Notebook: redesigning a minibinder against a STAS/SEC14 domain-containing protein from Winogradskyella

Target, STAS/SEC14 domain-containing protein (the sequence may be one domain of it): MRDLLTFDFCQMEIYDNHIITTINDGEHIVVEQHKVLLDVAQTYFKNSNFFYLSNRINSYSLDPKVYYQVSKIENLVGLAIISDNNKAIGNAQIEKLFYNKPYKIFSNMKEAIEWGNDIINNT
Starting minibinder, the first incumbent: NPFTEREAREALRLVRVGIRQNRGDPAQERSLRYLIEALIAAARERGLHRAVRLFRRALRELQ

Backbone model:
């Protein structure tokens, strides 16, 4: 882990080629909060590809319009959702319709990291 | 983001599953409301009028 960033609404763990984000319980995620990801990407990954992992261990709500902005991060090559909660998995399958890059749902973090590394190594 | 009638039918199927699965979780119910509203907007933009009606009915079922 290169860095750990704490914001009012989440924590972000920064690694050499990926971010793991944990959103705080009870949050509502909109475009304004997503602008933090744009700043993090520019600071840590300006000249390299990376993938993003959402560790959905908490219950929170999300406005799917955030995915339009996420798709504009040109060096973000994949987005993974990690959850073993059927409610969060079900909603993530609908959220996927709003995102136009590789997007996959996993039940464990190790598989999600392997998937993201495969995208990086084969793109 | 425009989508097809086939994608709208798949989305509706997922929404109906989500209505049942999200019961008792206010944050996930709120998230599903936002998703349905975004699906309505997308369906309207594409002129998928039957999909709009069906998504509106699903939104009402969350109330």

Every structure and every ranking below comes from computation; nothing here has been measured at the bench.

Round 1. The swap is Ala42→Arg, in the binder's second helix. The new version ranks higher than the starting design and becomes the incumbent, Arg42 included. Ala42 has no steady contact with the target. Arg42 reaches it, with a side-chain hydrogen bond to the backbone of the target's Leu97 and packing against the target's Phe98. The likely reason is simple: a long, polar side chain finds partners that a short one cannot reach.

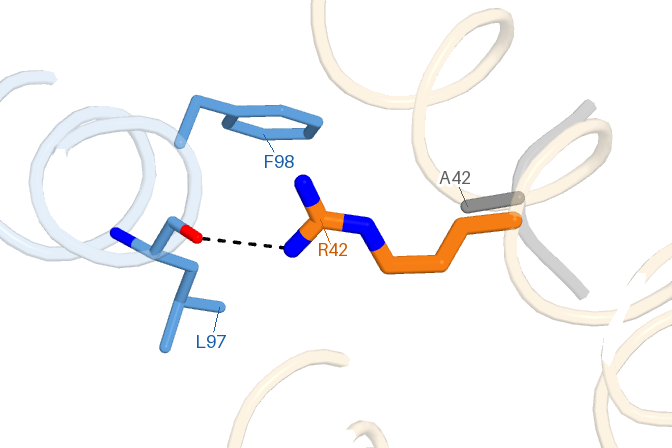
Ala42→Arg beside the target's Leu97 and Phe98, with the old side chain in gray, the new one in orange and the target's residues in blue. Only one of the repeated predictions is pictured each time, with dashes for its possible hydrogen bonds; the text counts only contacts that most of the models share.

Round 2. Four swaps go in together: Gln21→Asn and Asn22→Val at the end of the first helix, Arg23→Lys in the loop, and Ala38→Gly in the second helix. The set is predicted to strengthen binding, and all four are carried forward. Asn21 keeps only a light touch on the target's Lys87, and Val22 gives up the hydrogen bond that Asn22 made to the target's Asn91. Gly38 has less contact with the target's Phe98 than Ala38 had. On the other side of the ledger, the backbone of Lys23 now hydrogen-bonds to the target's Lys87, and the binder's Gln28 gains packing on the target's Lys87 and Ala88. These gains may outweigh the losses, but no single swap can claim the credit.

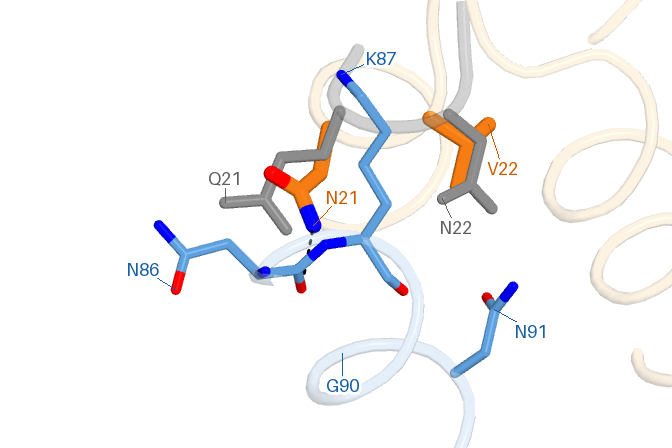
Gln21→Asn and Asn22→Val near the target's Asn86, Lys87, Gly90 and Asn91.

Round 3. Asn21→Gln, at the end of the first helix, is paired with Asp25→Ile in the loop. The pair scores below the incumbent and is dropped. Gln21 regains light contact with the target's Asn86 and Gly90. Ile25 still packs on the target's Lys87 but loses Asp25's hydrogen bond to the target's Ser59. The backbone bond from Lys23 to the target's Lys87 disappears too, along with Gln28's packing there. A greasy side chain cannot replace the polar, negatively charged Asp beside a serine and a lysine, which may be part of the cost, though the two swaps are not separated.

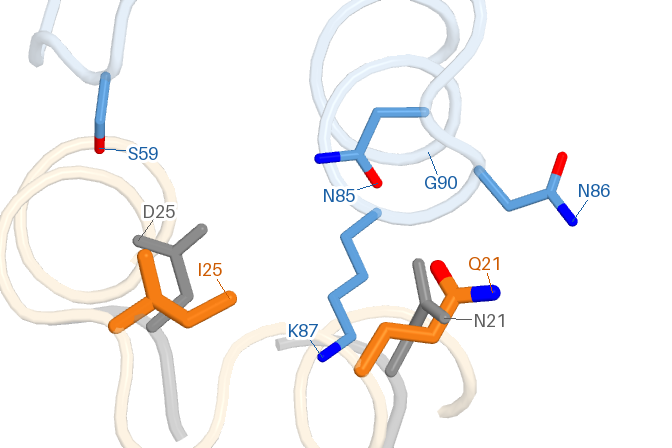
Asn21→Gln and Asp25→Ile near the target's Ser59, Asn85, Asn86, Lys87 and Gly90.

Round 4. Arg30→Leu, in the second helix, is tried alone. It ranks level with the incumbent, which stays. Arg30 packs on the target's His28 and Ser61; Leu30 keeps the Ser61 contact and loses the one to His28. The arginine's charge seems to matter little here, since removing it changes nothing in the ranking.

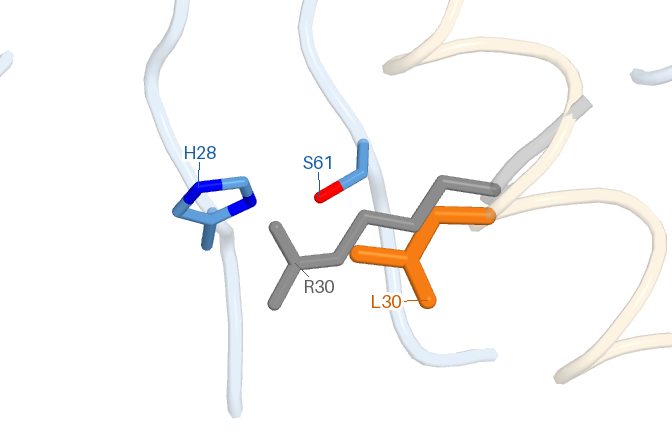
Arg30→Leu beside the target's His28 and Ser61.

Round 5. Four swaps arrive at once: Ala11→Thr and Val22→Phe in the first helix, Leu32→Phe and Tyr34→Gln in the second. By the score this version is far inferior, and none of it is kept. In the incumbent, Tyr34 packs on the target's Asp63, while Ala11, Val22 and Leu32 make only light contacts. For the new version the model settles on no reliable placement against the target, so there are no new contacts to compare. Two bulky phenylalanines and the loss of an aromatic tyrosine are both plausible causes, and the round cannot tell them apart.

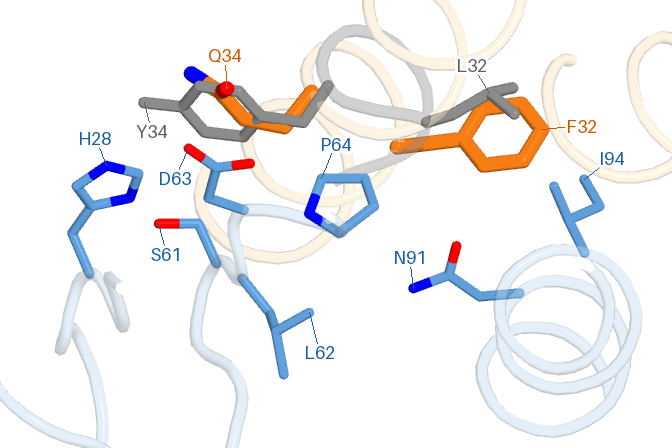
Leu32→Phe and Tyr34→Gln near the target's His28, Ser61, Leu62, Asp63, Pro64, Asn91 and Ile94.

Round 6. Asn21→Trp, in the first helix, is combined with Arg42→His in the second. Together they are predicted to weaken binding, so Asn21 and Arg42 remain. Trp21 packs on the target's Asn86, where Asn21 only grazed Lys87. His42 gives up the hydrogen bond to the backbone of the target's Leu97, keeps its packing on Phe98, and adds a hydrogen bond and packing to the target's Tyr68. On paper the contacts look no poorer, so they do not really explain the drop.

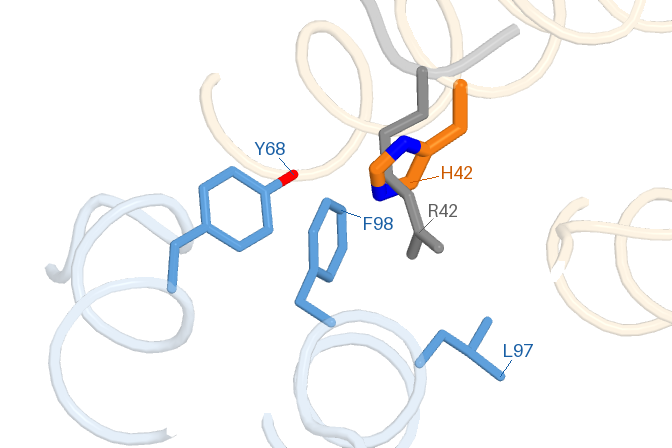
Arg42→His near the target's Tyr68, Leu97 and Phe98.

Round 7. Both swaps are in the second helix: Leu32→Gln and Arg42→Lys. The result ranks far lower, and the incumbent holds. Lys42 reproduces Arg42's contacts, with a hydrogen bond to the backbone of the target's Leu97 and packing on Phe98. Gln32, like Leu32, lies lightly against the target's Asn91 and Ile94. Elsewhere, the binder's Leu39 gains packing on Ile94, but Lys23 loses its backbone bond to the target's Lys87 and Gln28 loses its packing on Lys87 and Ala88. With position 42 so little altered, suspicion falls on putting a polar glutamine where a greasy leucine sat, though the pair was never split.

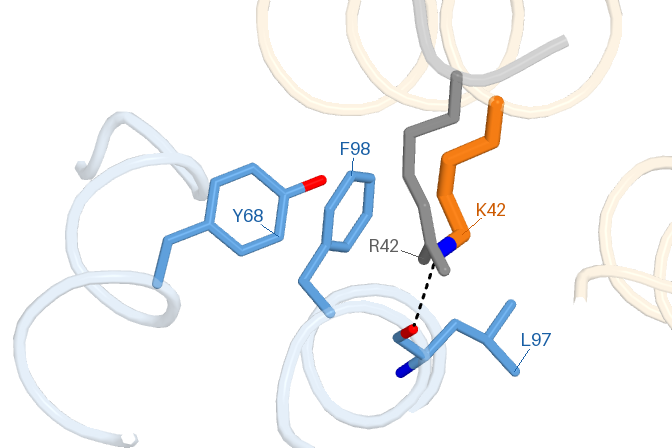
Arg42→Lys near the target's Tyr68, Leu97 and Phe98.

Round 8. Gln28→His, in the second helix, is a single swap. It makes no real difference to the ranking, and Gln28 is retained. His28 of the binder loses the side-chain hydrogen bonds to the target's Asn91 and to the backbone of the target's Tyr60. It still packs on the target's Lys87 and Ala88, adds packing on Ser59, and keeps its own backbone bond to Asn91. Nearby, Asp25 forms a salt bridge with the target's Lys87 while Lys23 loses its backbone bond there. Gains and losses appear to balance, as they might between two polar side chains.

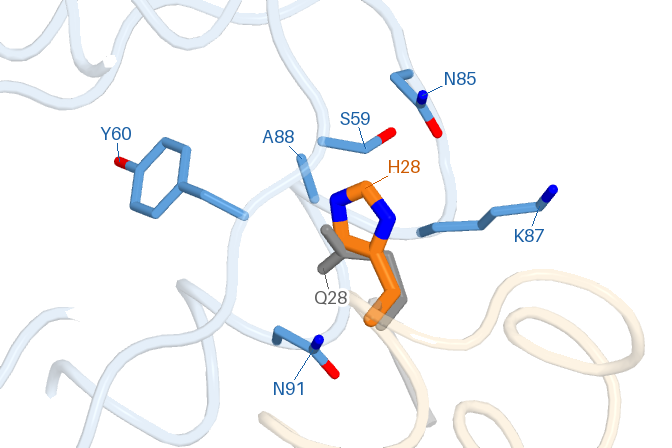
Gln28→His near the target's Ser59, Tyr60, Asn85, Lys87, Ala88 and Asn91.

Round 9. Gly18→Gln in the first helix comes with Ser31→Gly in the second. The pair is predicted to improve binding, and both swaps join the incumbent. Gly18 has no steady contact, whereas Gln18 hydrogen-bonds to the target's Asn91 and to the backbone of Lys87, and packs on the target's Gly90 and Ile94. Gly31 gives up Ser31's packing on the target's Ser61 and its bond to the backbone of Leu62. Leu14's packing on the target's Gln93 and Gln28's bond to the backbone of Tyr60 are lost as well. The new polar contacts of Gln18 are the likeliest source of the gain, but Gly31 was not tested apart from it.

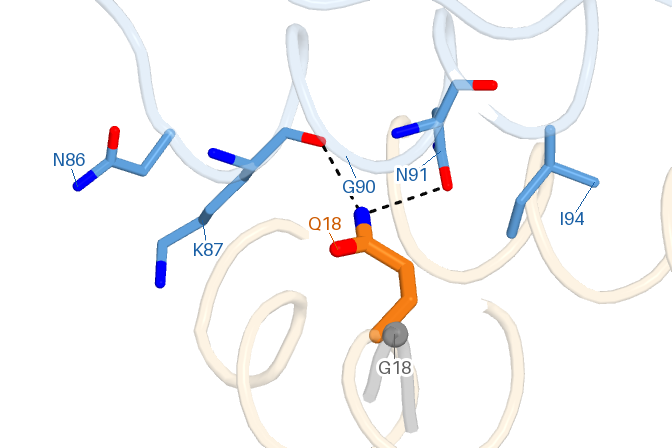
Gly18→Gln near the target's Asn86, Lys87, Gly90, Asn91 and Ile94.

Round 10. Four swaps are made: Val22→Phe in the first helix, Asp25→Ser in the loop, and Gly31→Ala and Leu35→Asn in the second helix. This version scores below the incumbent and is set aside. Phe22 packs on the target's Lys87, and Ala31 packs on the target's Ser61. Ser25 keeps the hydrogen bond to the target's Ser59 but not the packing on Lys87. The largest change is at 35: Leu35 packs on the target's Pro64, Asn91, Ile94, Glu95 and Phe98, while Asn35 keeps only Ile94 and adds a bond to the backbone of Asn91. Trading a greasy side chain for a polar one there probably hurts, though three other swaps share the blame.

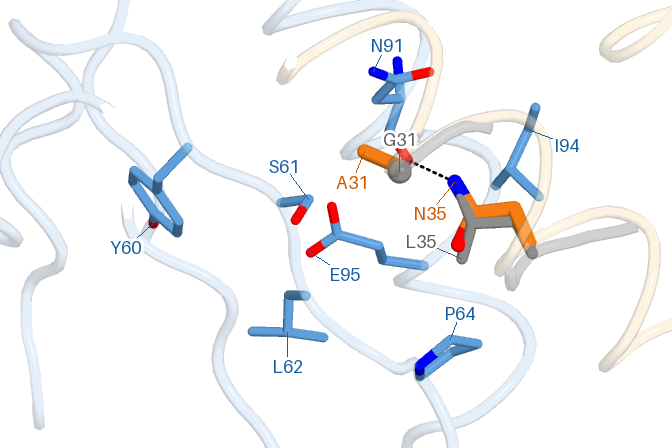
Gly31→Ala and Leu35→Asn near the target's Tyr60, Ser61, Leu62, Pro64, Asn91, Ile94 and Glu95.

Round 11. Four swaps fall along the second helix: Leu32→Asn, Leu35→Ala, Leu39→Glu and Arg42→Gln. The combination is predicted to impair binding severely, and the incumbent is unchanged. Ala35 retains only the contact with the target's Ile94. Glu39 still packs on the target's Phe98, as does Gln42, which loses the bond to the backbone of Leu97. Asn32 touches the target's Asn91 and Ile94 as lightly as Leu32 did. Three leucines give way to smaller or polar residues, so a loss of greasy surface is the natural inference, with no way to apportion it.

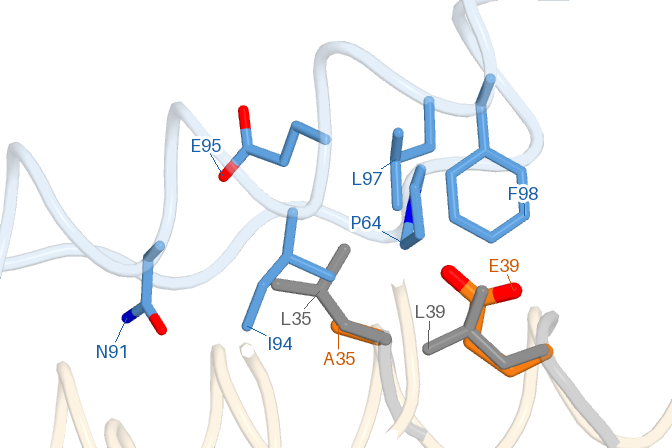
Leu35→Ala and Leu39→Glu near the target's Pro64, Asn91, Ile94, Glu95, Leu97 and Phe98.

Round 12. Neighbors in the second helix change together: Tyr34→Leu and Leu35→Gln. The double swap is far inferior by the score and goes no further. Leu34 packs on the target's His28 and Asp63, just as Tyr34 does. Gln35 hydrogen-bonds to the target's Glu95 and to the backbone of Asn91, and still packs on Ile94, but its contacts with Pro64 and Phe98 are gone. The bonds from Asn21 and Lys23 to the target's Asn86 and Lys87 vanish too. New hydrogen bonds apparently do not repay the greasy contact lost at 35, although the missing aromatic ring at 34 could also contribute.

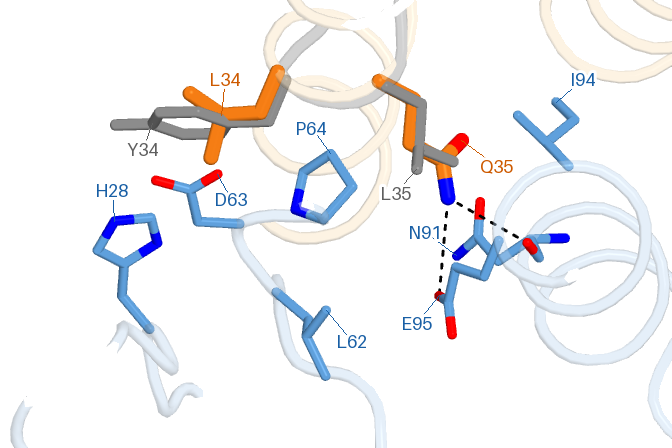
Tyr34→Leu and Leu35→Gln near the target's His28, Leu62, Asp63, Pro64, Asn91, Ile94 and Glu95.

Round 13. Lys23→Ala in the loop is tried with Leu35→Phe in the second helix. The pair ties with the incumbent, which is kept. Ala23 makes the same backbone hydrogen bond to the target's Lys87, which needs no particular side chain. Phe35 keeps the target's Pro64, Glu95 and Phe98, drops Asn91 and Ile94, and picks up Leu62 and Tyr67. One greasy residue seems able to stand in for another here.

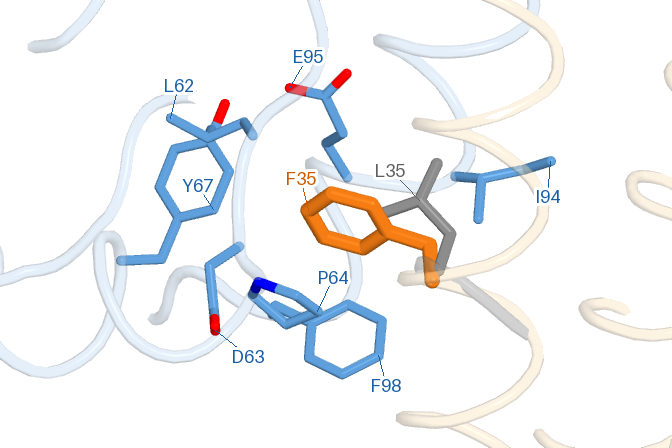
Leu35→Phe near the target's Leu62, Asp63, Pro64, Tyr67, Ile94, Glu95 and Phe98.

Round 14. Asn21→His, at the end of the first helix, is tested alone. It neither gains nor loses rank, and Asn21 stays. The side-chain hydrogen bond from Asn21 to the backbone of the target's Asn86 is lost, while residue 21's own backbone bond to the target's Lys87 survives. That side-chain bond therefore seems to carry little weight in the prediction.

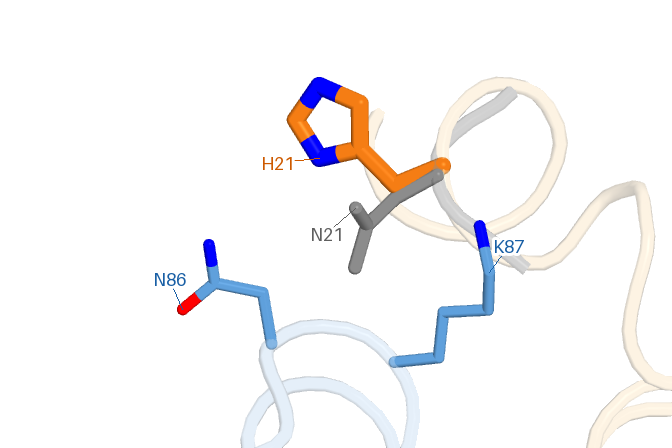
Asn21→His beside the target's Asn86 and Lys87.

Round 15. Leu14→Met in the first helix is joined by Arg42→Thr in the second. The ranking is essentially unmoved, and neither swap is adopted. Met14 holds the target's Ile94 and adds Gln93. Thr42 loses the bond to the backbone of the target's Leu97 and only brushes Phe98. Met is as greasy as Leu, so position 14 should tolerate it; a small gain there could be hiding a small loss at 42.

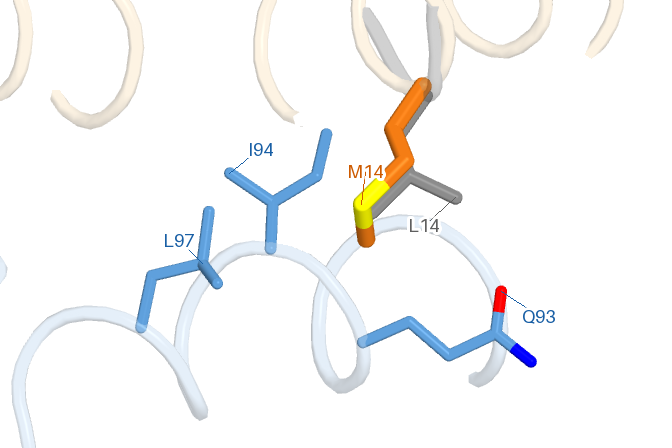
Leu14→Met near the target's Gln93, Ile94 and Leu97.

Round 16. Tyr34→Arg and Leu35→Phe, side by side in the second helix, are tried together. The pair ranks lower, and the incumbent survives. Arg34 hydrogen-bonds to the target's His28 and packs on His28 and Pro64, but no longer on Asp63. Phe35 packs on the target's Leu62, Asp63, Pro64, Ile94, Glu95 and Phe98. Asn21 loses both its bonds, to the target's Asn86 and Lys87. Since Phe35 came at no cost alongside Ala23, the loss of the aromatic Tyr34 is the likelier culprit, though this is not proof.

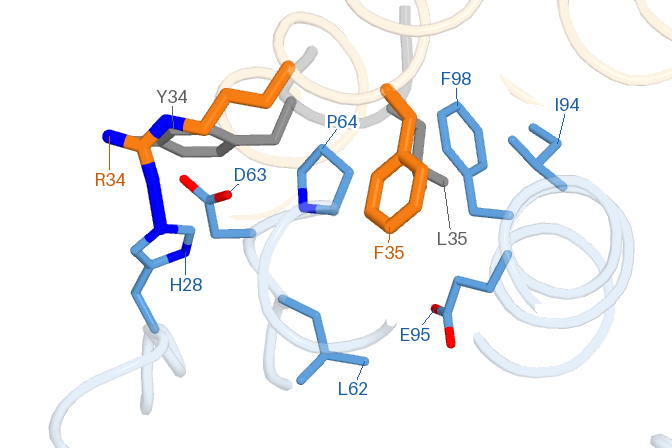
Tyr34→Arg and Leu35→Phe near the target's His28, Leu62, Asp63, Pro64, Ile94, Glu95 and Phe98.

Round 17. Leu35→Ile, in the second helix, is a lone swap. It is predicted to bind about as well as the incumbent, which is not replaced. Ile35 keeps the target's Pro64, Asn91, Ile94 and Glu95 and loses Phe98, while the binder's Val15 gains packing on the target's Ile94. The two side chains are equally greasy and alike in size, which fits the tie.

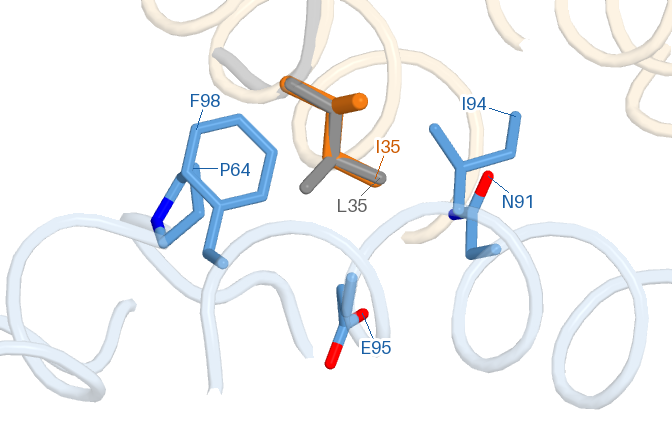
Leu35→Ile near the target's Pro64, Asn91, Ile94, Glu95 and Phe98.

The best design is therefore the incumbent from round 9, carrying Gly18→Gln, Gln21→Asn, Asn22→Val, Arg23→Lys, Ser31→Gly, Ala38→Gly and Ala42→Arg. It ranks far higher than the starting design.

Final design: NPFTEREAREALRLVRVQIRNVKGDPAQERGLRYLIEGLIARARERGLHRAVRLFRRALRELQ

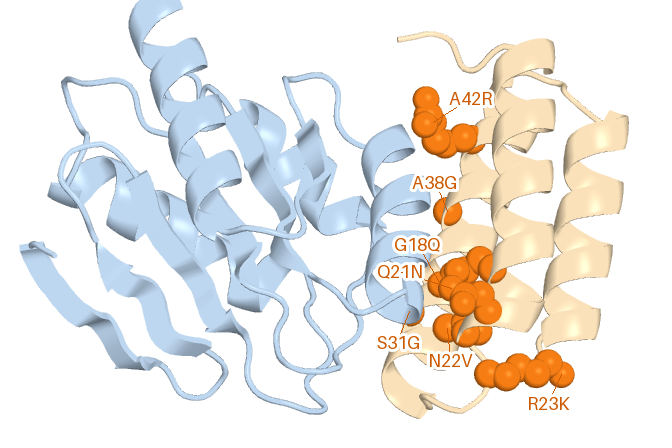
The whole final complex, with the target in pale blue, the binder in pale orange and the side chains that differ from the start as orange spheres.

What this target wants, as far as the predictions go, is a greasy stripe on the binder's second helix with polar contacts around it. Position 35 is the center of that stripe, against the target's Pro64, Ile94 and Phe98. Leu, Ile and Phe all appear acceptable there, while every version with Asn, Ala or Gln ranks lower, always in company with other swaps. Leucine is also the safer choice at 32 and 39, since each replacement tried there sits in a badly ranked combination. At 14, Leu or Met seems to serve.

Tyr34, by the target's His28 and Asp63, is best left aromatic: Gln, Leu and Arg all appear only in losing sets. Around the target's Lys87 and Asn91, the predictions favor a long polar residue at 18, such as Gln, and Asp at 25, with the usual caution that neither was isolated. Position 28 accepts Gln or His, position 21 accepts Asn or His, and position 23 contributes through its backbone, so its side chain looks open.

At 42, Arg clearly beats Ala on its own, yet Thr alongside Met14 costs nothing, so Arg is helpful rather than essential. Position 30 tolerates Leu. The main things to avoid are polar or shortened side chains in the greasy stripe, and the assumption that an added hydrogen bond will pay for lost greasy contact.